Side-chain replacements in a minibinder against a Caulobacter DUF4258 protein

The target is a DUF4258 domain-containing protein from Caulobacter, possibly represented here by a single domain.

Target sequence: MSVQNDFQGRPVDLQKVRARAVVTDHALLRHIERVLLIPVEEIRADMLTDNVLLAMALKAPSVRAHDHQIVFAQDNPFVIVTVLTPSMHVRRSRRRKARWQKFQGQG

Its binding site is largely helical, with hydrophobic L28, I32 and I43 and charged D25 and D46. Loops supply I38, P39, D67, H68 and T85, and a strand supplies V83. The binder is a 64-residue miniprotein that lays two helices against this surface.

Starting binder: SRSWSSEEVREAYGKLVEIASEYRAEIAANGGKALSPEVRAKFTHKFIRAIAELLYALRRRDRS

This is the structural model for those sequences.
Amino acid sequence: MSVQNDFQGRPVDLQKVRARAVVTDHALLRHIERVLLIPVEEIRADMLTDNVLLAMALKAPSVRAHDHQIVFAQDNPFVIVTVLTPSMHVRRSRRRKARWQKFQGQG
Amino acid sequence: SRSWSSEEVREAYGKLVEIASEYRAEIAANGGKALSPEVRAKFTHKFIRAIAELLYALRRRDRS
């Protein structure tokens, strides 16, 4: 258990602080962009390949993009809500997956 | 909430740093010139995957 003092000399349990801490998606994106110097806006634009745009037009629940899967919002097929990679133990939404399989399974 | 995934977050972040270093090294090896569209797309896919895994690790840490 790690303990340090605050500005006023009070003991601080860093493990408890870590349990409460949150890195928002916005803060992480800025860190990636500004500290790691990764071109996040170009990457964001590049996610919208022709194949992804076609999948949106067809209202697919997801589309495979090389070694990852792009997942669209359940209530708006034009919104990307997450990306899944092979290392993730994906418990895809049963509703969303079953719907997509019906549209794809014809052939 | 359990903070079991701090090592996963660190690993995911480290992978992202590695990819960023590879990207810059490739640009330097190319004389500072723009990478071919194929090579650039390859790095874009690597970045997308690594960022997604980092976000996933952070969310698992927060929800567990």

All structures and binding effects described here are computed, not measured. Each candidate is made from, and compared with, the best binder so far, called the template.

1. Introducing R49V into the binder increases its predicted affinity. On helix 2, the arginine forms a salt bridge with target D67, whereas valine rests against target H68 and T85. A compact nonpolar contact apparently serves better here than a long, flexible ion pair. R49V enters the template.

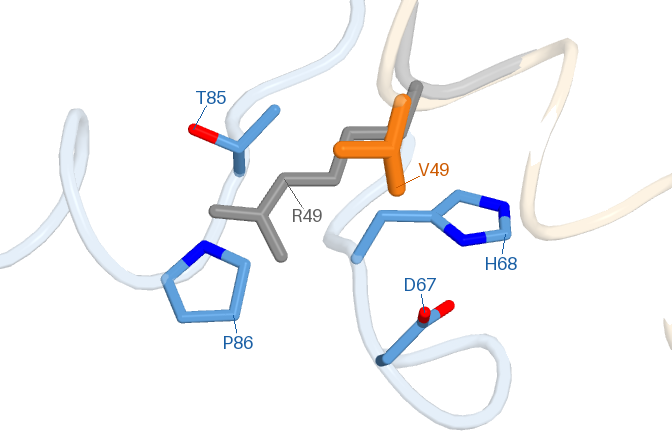
R49V beside target D67, H68 and T85, with the old side chain gray, the new one orange and target residues blue. Each close-up shows one of several predicted models, with close polar atoms joined by dashes; the text goes by what most predictions agree on, which may be fewer bonds.

2. With R24W, R40Y and V49I, the binder is predicted to bind much as before. W24 shifts a backbone hydrogen bond from target L36 to L37, Y40 trades a salt bridge with target D46 for a hydrogen bond to E42, and I49 reaches target D67. Binder T44, H45 and F47 each lose a contact, so gains and losses may cancel. The template stays.

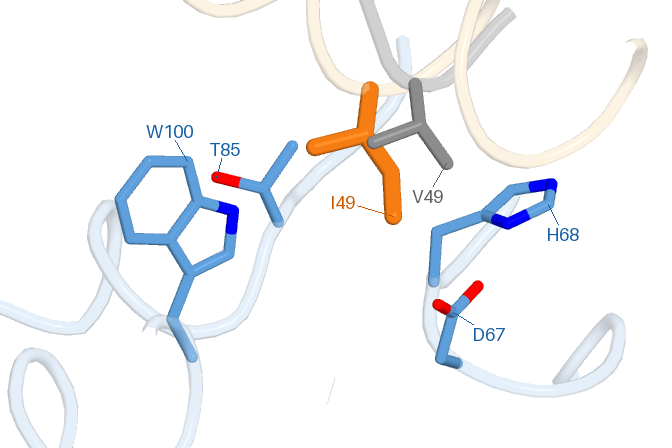
V49I with target D67, H68 and T85.

3. Following K15E and Y23W, the target is expected to be bound about as well as by the template. Both lie on helix 1. Position 15 has no lasting target contact with either charge, and tryptophan covers target P39 as tyrosine does. The pair is not kept.

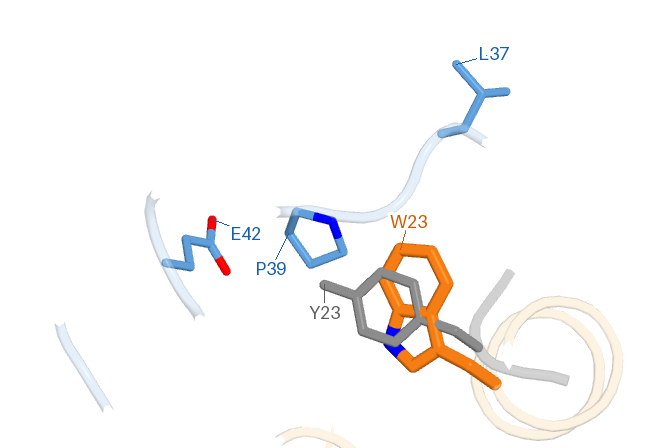
Y23W with target L37, P39 and E42.

4. The candidate with Y23W and L55M is a stronger predicted binder. W23 again lies on target P39, while helix 2's M55 touches target D25 as well as leucine's partner, L28. Since Y23W brings no gain alongside K15E, the longer, more pliable methionine is the likelier contributor, though it is not tested alone. Both are carried forward.

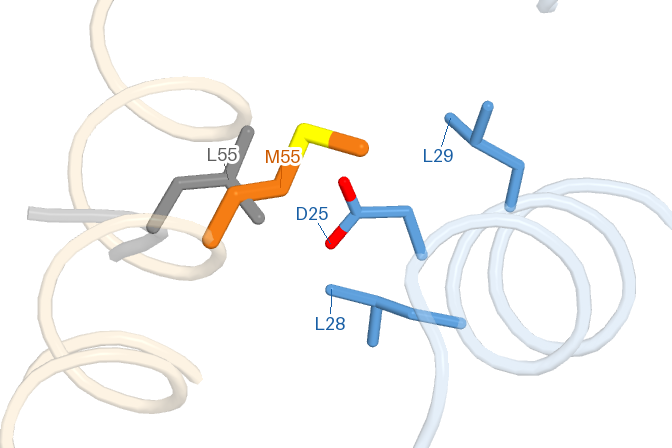
L55M with target D25, L28 and L29.

5. Introducing F47L and R61H into helix 2 lowers the predicted affinity. Leucine retains phenylalanine's partners, target I38 and I43, but may fill the space between them less fully. H61 loses the arginine's glancing contact with target V23. Either could be responsible, and neither is kept.

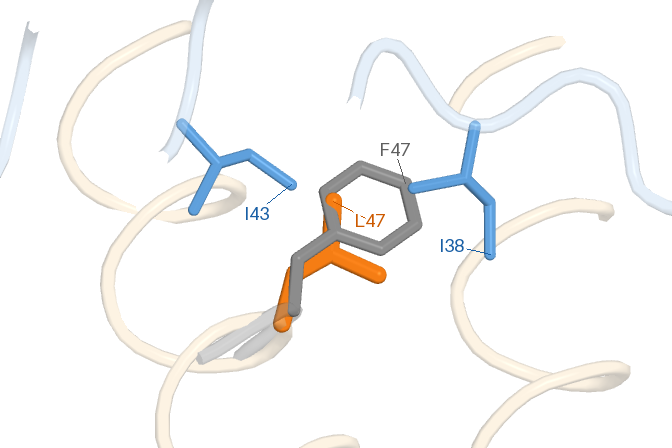
F47L with target I38 and I43.

6. With E53R, the binder is predicted to bind less avidly. This helix 2 glutamate hydrogen-bonds to target T85 and S87, and arginine keeps only the bond to T85. A carboxylate, which can accept bonds from both hydroxyls, seems the better fit. E53 stays.

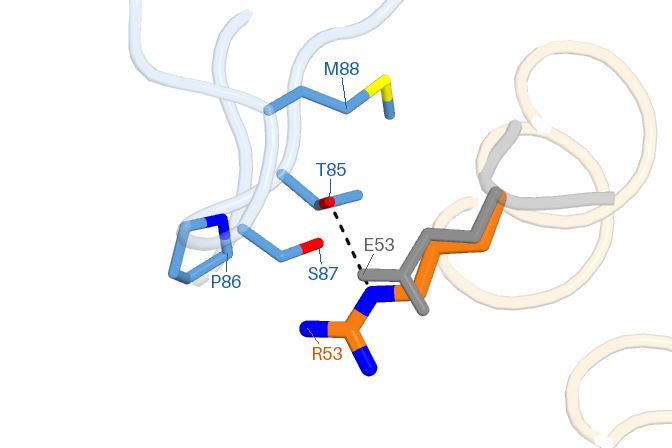
E53R with target T85, S87 and M88.

7. Following Y13E, the target is expected to be bound far worse. On helix 1, the tyrosine hydrogen-bonds to target H31 and lies against both H31 and L36. Glutamate holds none of these contacts, and binder M55 also loses target L28. The ring probably provides both reach and a nonpolar face, and it is retained.

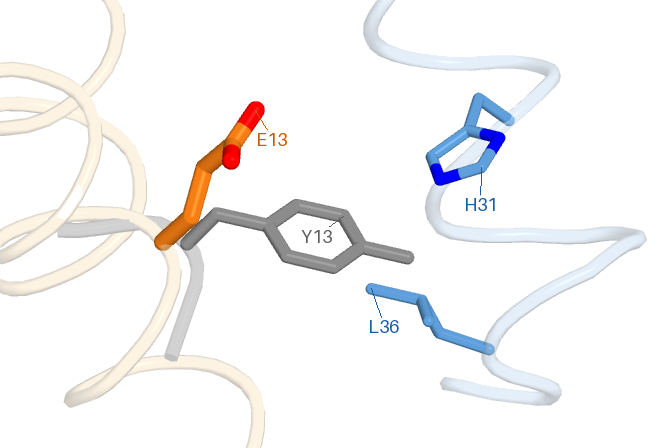
Y13E with target H31 and L36.

8. The S5E, H45D and D62N candidate has higher predicted affinity. Position 5 has no persistent target contact before or after, and position 62 still only grazes target A21, V22 and V23. On helix 2, D45 keeps target H68, loses H66 and sits near the like charge of D67, which hardly explains a gain. Elsewhere, binder V49 reaches target D67 and binder R59 forms a salt bridge with target D25. All three replacements join the template, with no single one credited.

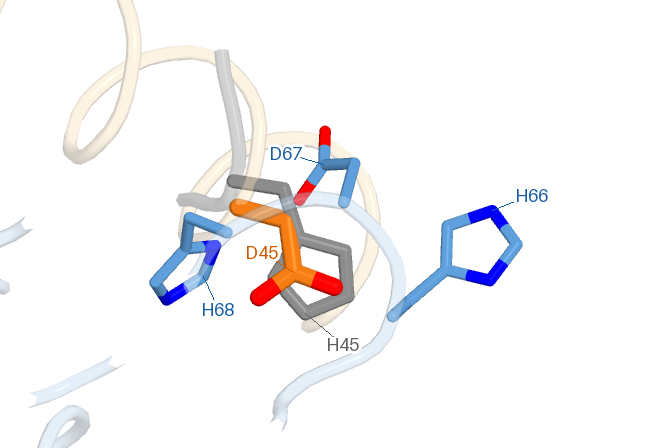
H45D with target H66, D67 and H68.

9. Introducing R2A, L16V and L54V sharply reduces the predicted affinity. A2 drops the contact with target R18, and V54 still meets target L28. On helix 1, L16 spans target I32, L36 and I38, but the shorter valine reaches only L36. That loss of hydrophobic packing is a plausible, though unisolated, cause. The template is unchanged.

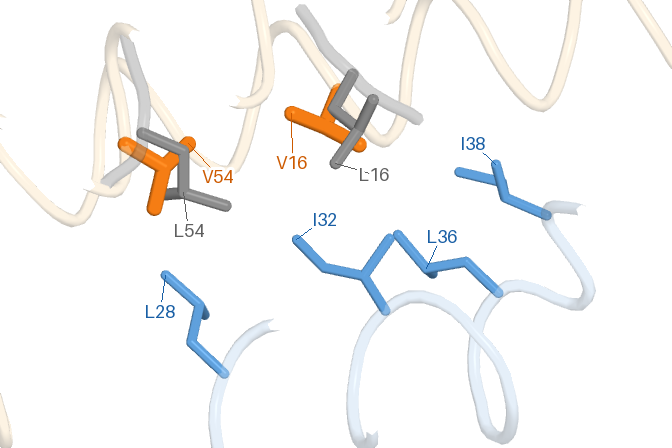
L16V and L54V with target L28, I32, L36 and I38.

10. With I48S and E53N, the binder is expected to hold the target less tightly. Helix 2's I48 nestles against target M47, H68 and V83, which the small, polar serine only brushes. N53 preserves the hydrogen bonds to target T85 and S87. This points toward lost packing at 48, although removing the charge at 53 may also matter. Neither is adopted.

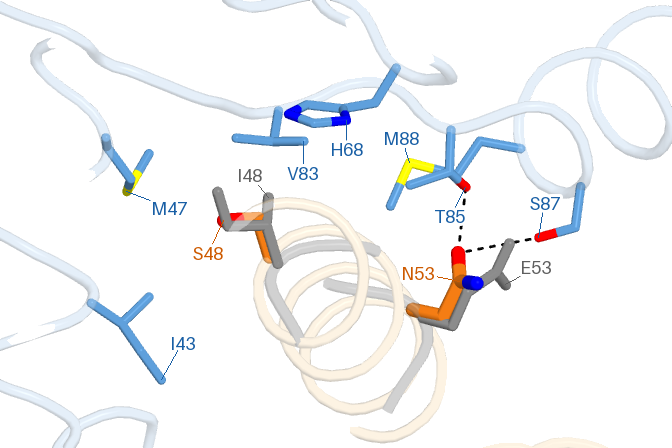
I48S and E53N with target M47, H68, V83, T85 and S87.

11. Following E53Y, binding is expected to be weaker than with the template. Tyrosine leans on target S87 but makes neither of glutamate's hydrogen bonds to T85 and S87. As with arginine, added bulk does not seem to make up for missing polar contacts. E53 remains.

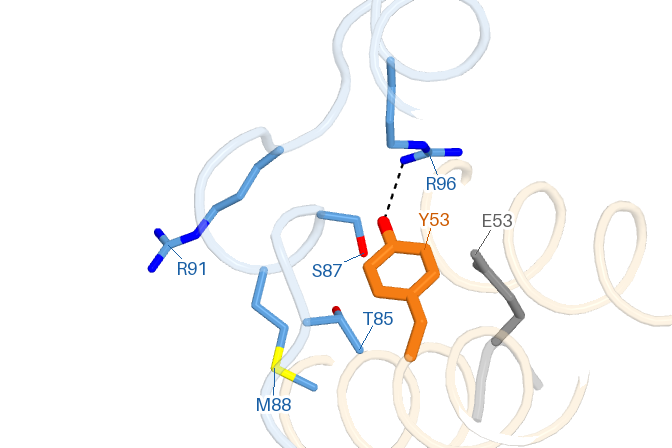
E53Y with target T85, S87 and M88.

12. The candidate carrying R24H, F47L and N62Q is a weaker predicted binder. H24 preserves hydrogen bonds to the backbone of target L36 and L37 and adds packing on L37. Q62 settles against target V22 and V23, bonding to the V23 backbone, and L47 still meets target I38 and I43. These contacts do not explain the decline, but F47L has now appeared in two weaker candidates. None is kept.

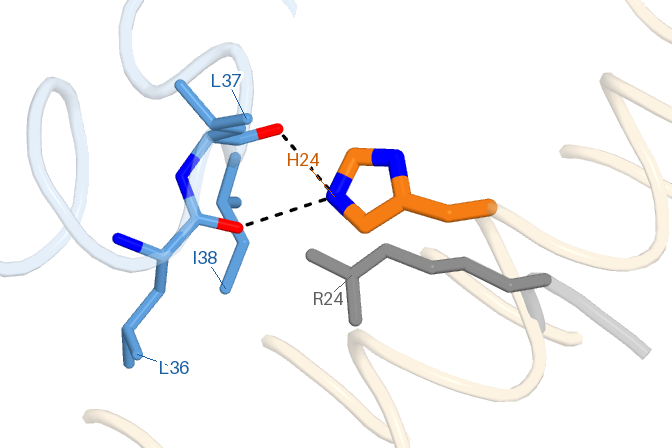
R24H with target L36, L37 and I38.

13. Introducing R2E, D45N and F47M decreases the predicted affinity. E2 moves off target R18, N45 removes the like-charge pairing with target D67 and regains H66, and M47 keeps target I38 and I43. Much of this looks harmless or helpful. The loss of the aromatic ring at 47 is again a suspect, without being isolated. The template stands.

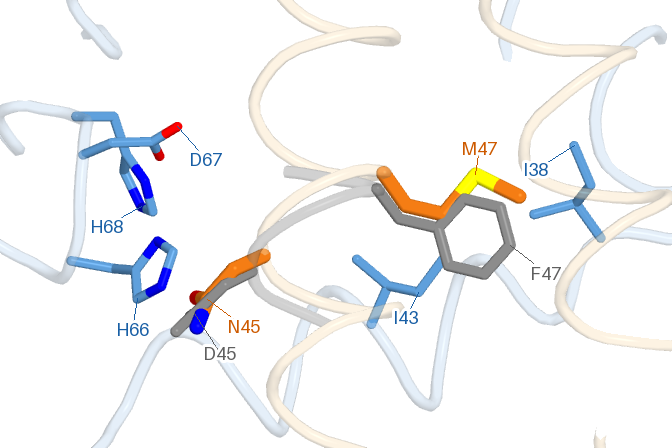
D45N and F47M with target I38, I43, H66, D67 and H68.

14. With R2N, E8L and A20V, the binder is predicted to bind far less avidly. The complex cannot be modelled reliably, so the new contacts are unknown. In the template, helix 1's R2 touches target R18, E8 forms a salt bridge with target R91, and A20 lies against target I38. Losing the bridge or crowding I38 could each account for the result. All three are dropped.

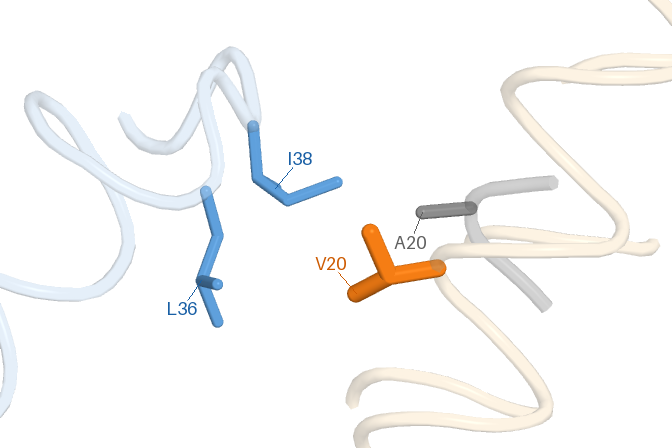
A20V with target L36 and I38.

15. Following R24A and N62S, the target is expected to be bound much more weakly. Alanine cannot make the hydrogen bonds from helix 1's R24 to the backbone of target L36 and L37, and serine loses N62's light touch on target A21 to V23. The tryptophan and histidine tried at 24 both keep a backbone bond, so its absence here is a reasonable suspect. The template stays.

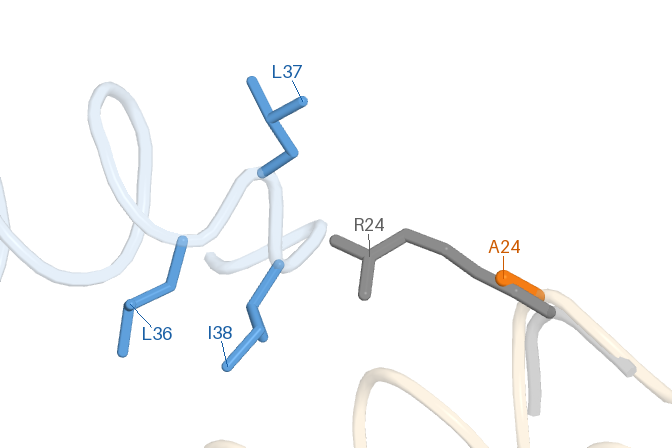
R24A with target L36, L37 and I38.

16. As a variant of the template, I48V is predicted to bind about equally well. Valine is one carbon smaller, yet still meets target M47, H68 and V83. Unlike serine, it offers a branched nonpolar surface, which appears to be enough. With no clear gain, I48 is retained.

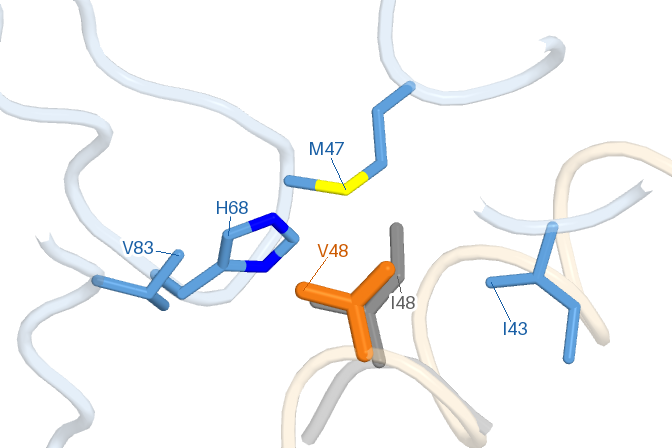
I48V with target M47, H68 and V83.

17. Introducing R2L leaves the predicted affinity essentially unchanged. Leucine gives up the like-charge contact with target R18 and finds no stable partner, while binder E5 forms a salt bridge with R18. R2 therefore looks dispensable, which suggests that the other replacements drive the losses in candidates 9, 13 and 14. R2L is not adopted.

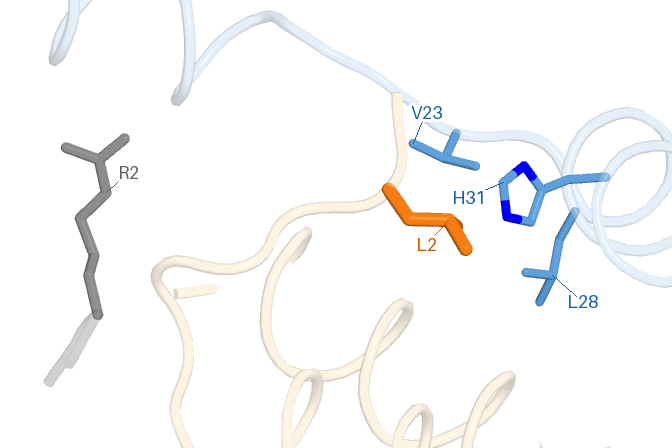
R2L with target V23, L28 and H31, the old binder laid onto the new pose.

18. With L58V, the binder is predicted to bind more avidly. Late in helix 2, leucine contacts target L28, whereas valine contacts both V23 and L28. Binder M55 also gains target L29, and binder N62 gains target V22. The shorter side chain may let this end of the helix sit closer. L58V enters the template.

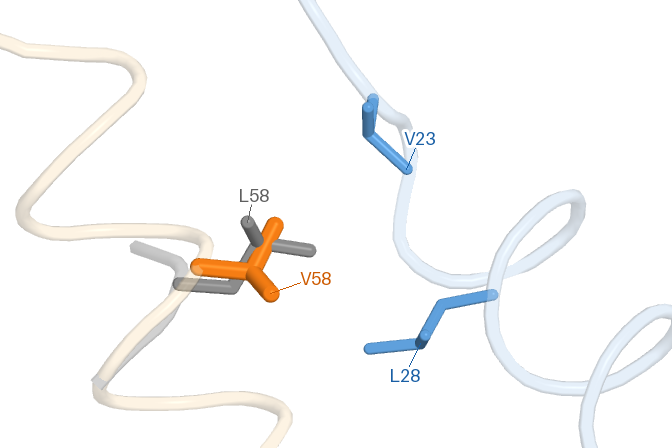
L58V with target V23 and L28.

19. Following L16Y, the target is expected to be bound far worse. No trustworthy arrangement of the complex emerges. Leucine fits among target I32, L36 and I38, where a large ring with a hydroxyl may have too little room. Together with the valine candidate, this suggests a narrow size preference. L16 stays.

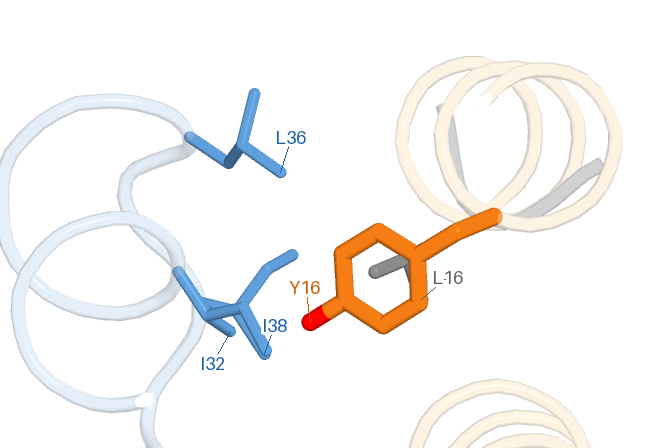
L16Y with target I32, L36 and I38.

The best design is candidate 18, carrying S5E, Y23W, H45D, R49V, L55M, L58V and D62N. Its interface is modelled with confidence, and it is predicted to bind far better than the starting binder.

Final binder: SRSWESEEVREAYGKLVEIASEWRAEIAANGGKALSPEVRAKFTDKFIVAIAELMYAVRRRNRS

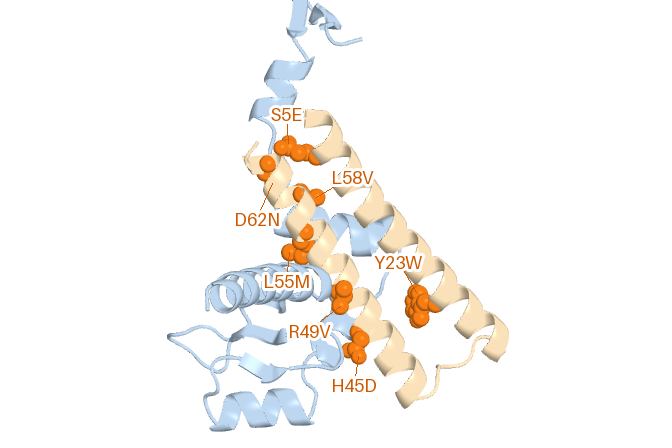
The final complex, with the target pale blue, the binder pale orange and side chains that differ from the start shown as orange spheres.

Against this target, the predictions favor closely sized hydrophobic side chains supported by a few hydrogen bonds. On binder helix 1, they favor tyrosine at 13 against target H31 and L36, and leucine at 16 among target I32, L36 and I38. Less directly, they support a hydrogen-bond donor at 24 for the backbone of target L36 or L37.

On binder helix 2, they favor valine at 49 against target H68 and T85, isoleucine or valine at 48 against target M47, H68 and V83, and valine at 58 against target V23 and L28. Glutamate is preferred at 53, where it bonds to target T85 and S87. Phenylalanine at 47, on target I38 and I43, and methionine at 55, on target D25, L28 and L29, are supported only by combined replacements.

The predictions disfavor glutamate at binder position 13, tyrosine and probably valine at 16, arginine or tyrosine at 53, and probably serine at 48 and alanine at 24. They also caution against judging by charge alone: the best design gives up a salt bridge at 49 and tolerates like charges beside target R18, D67 and R91.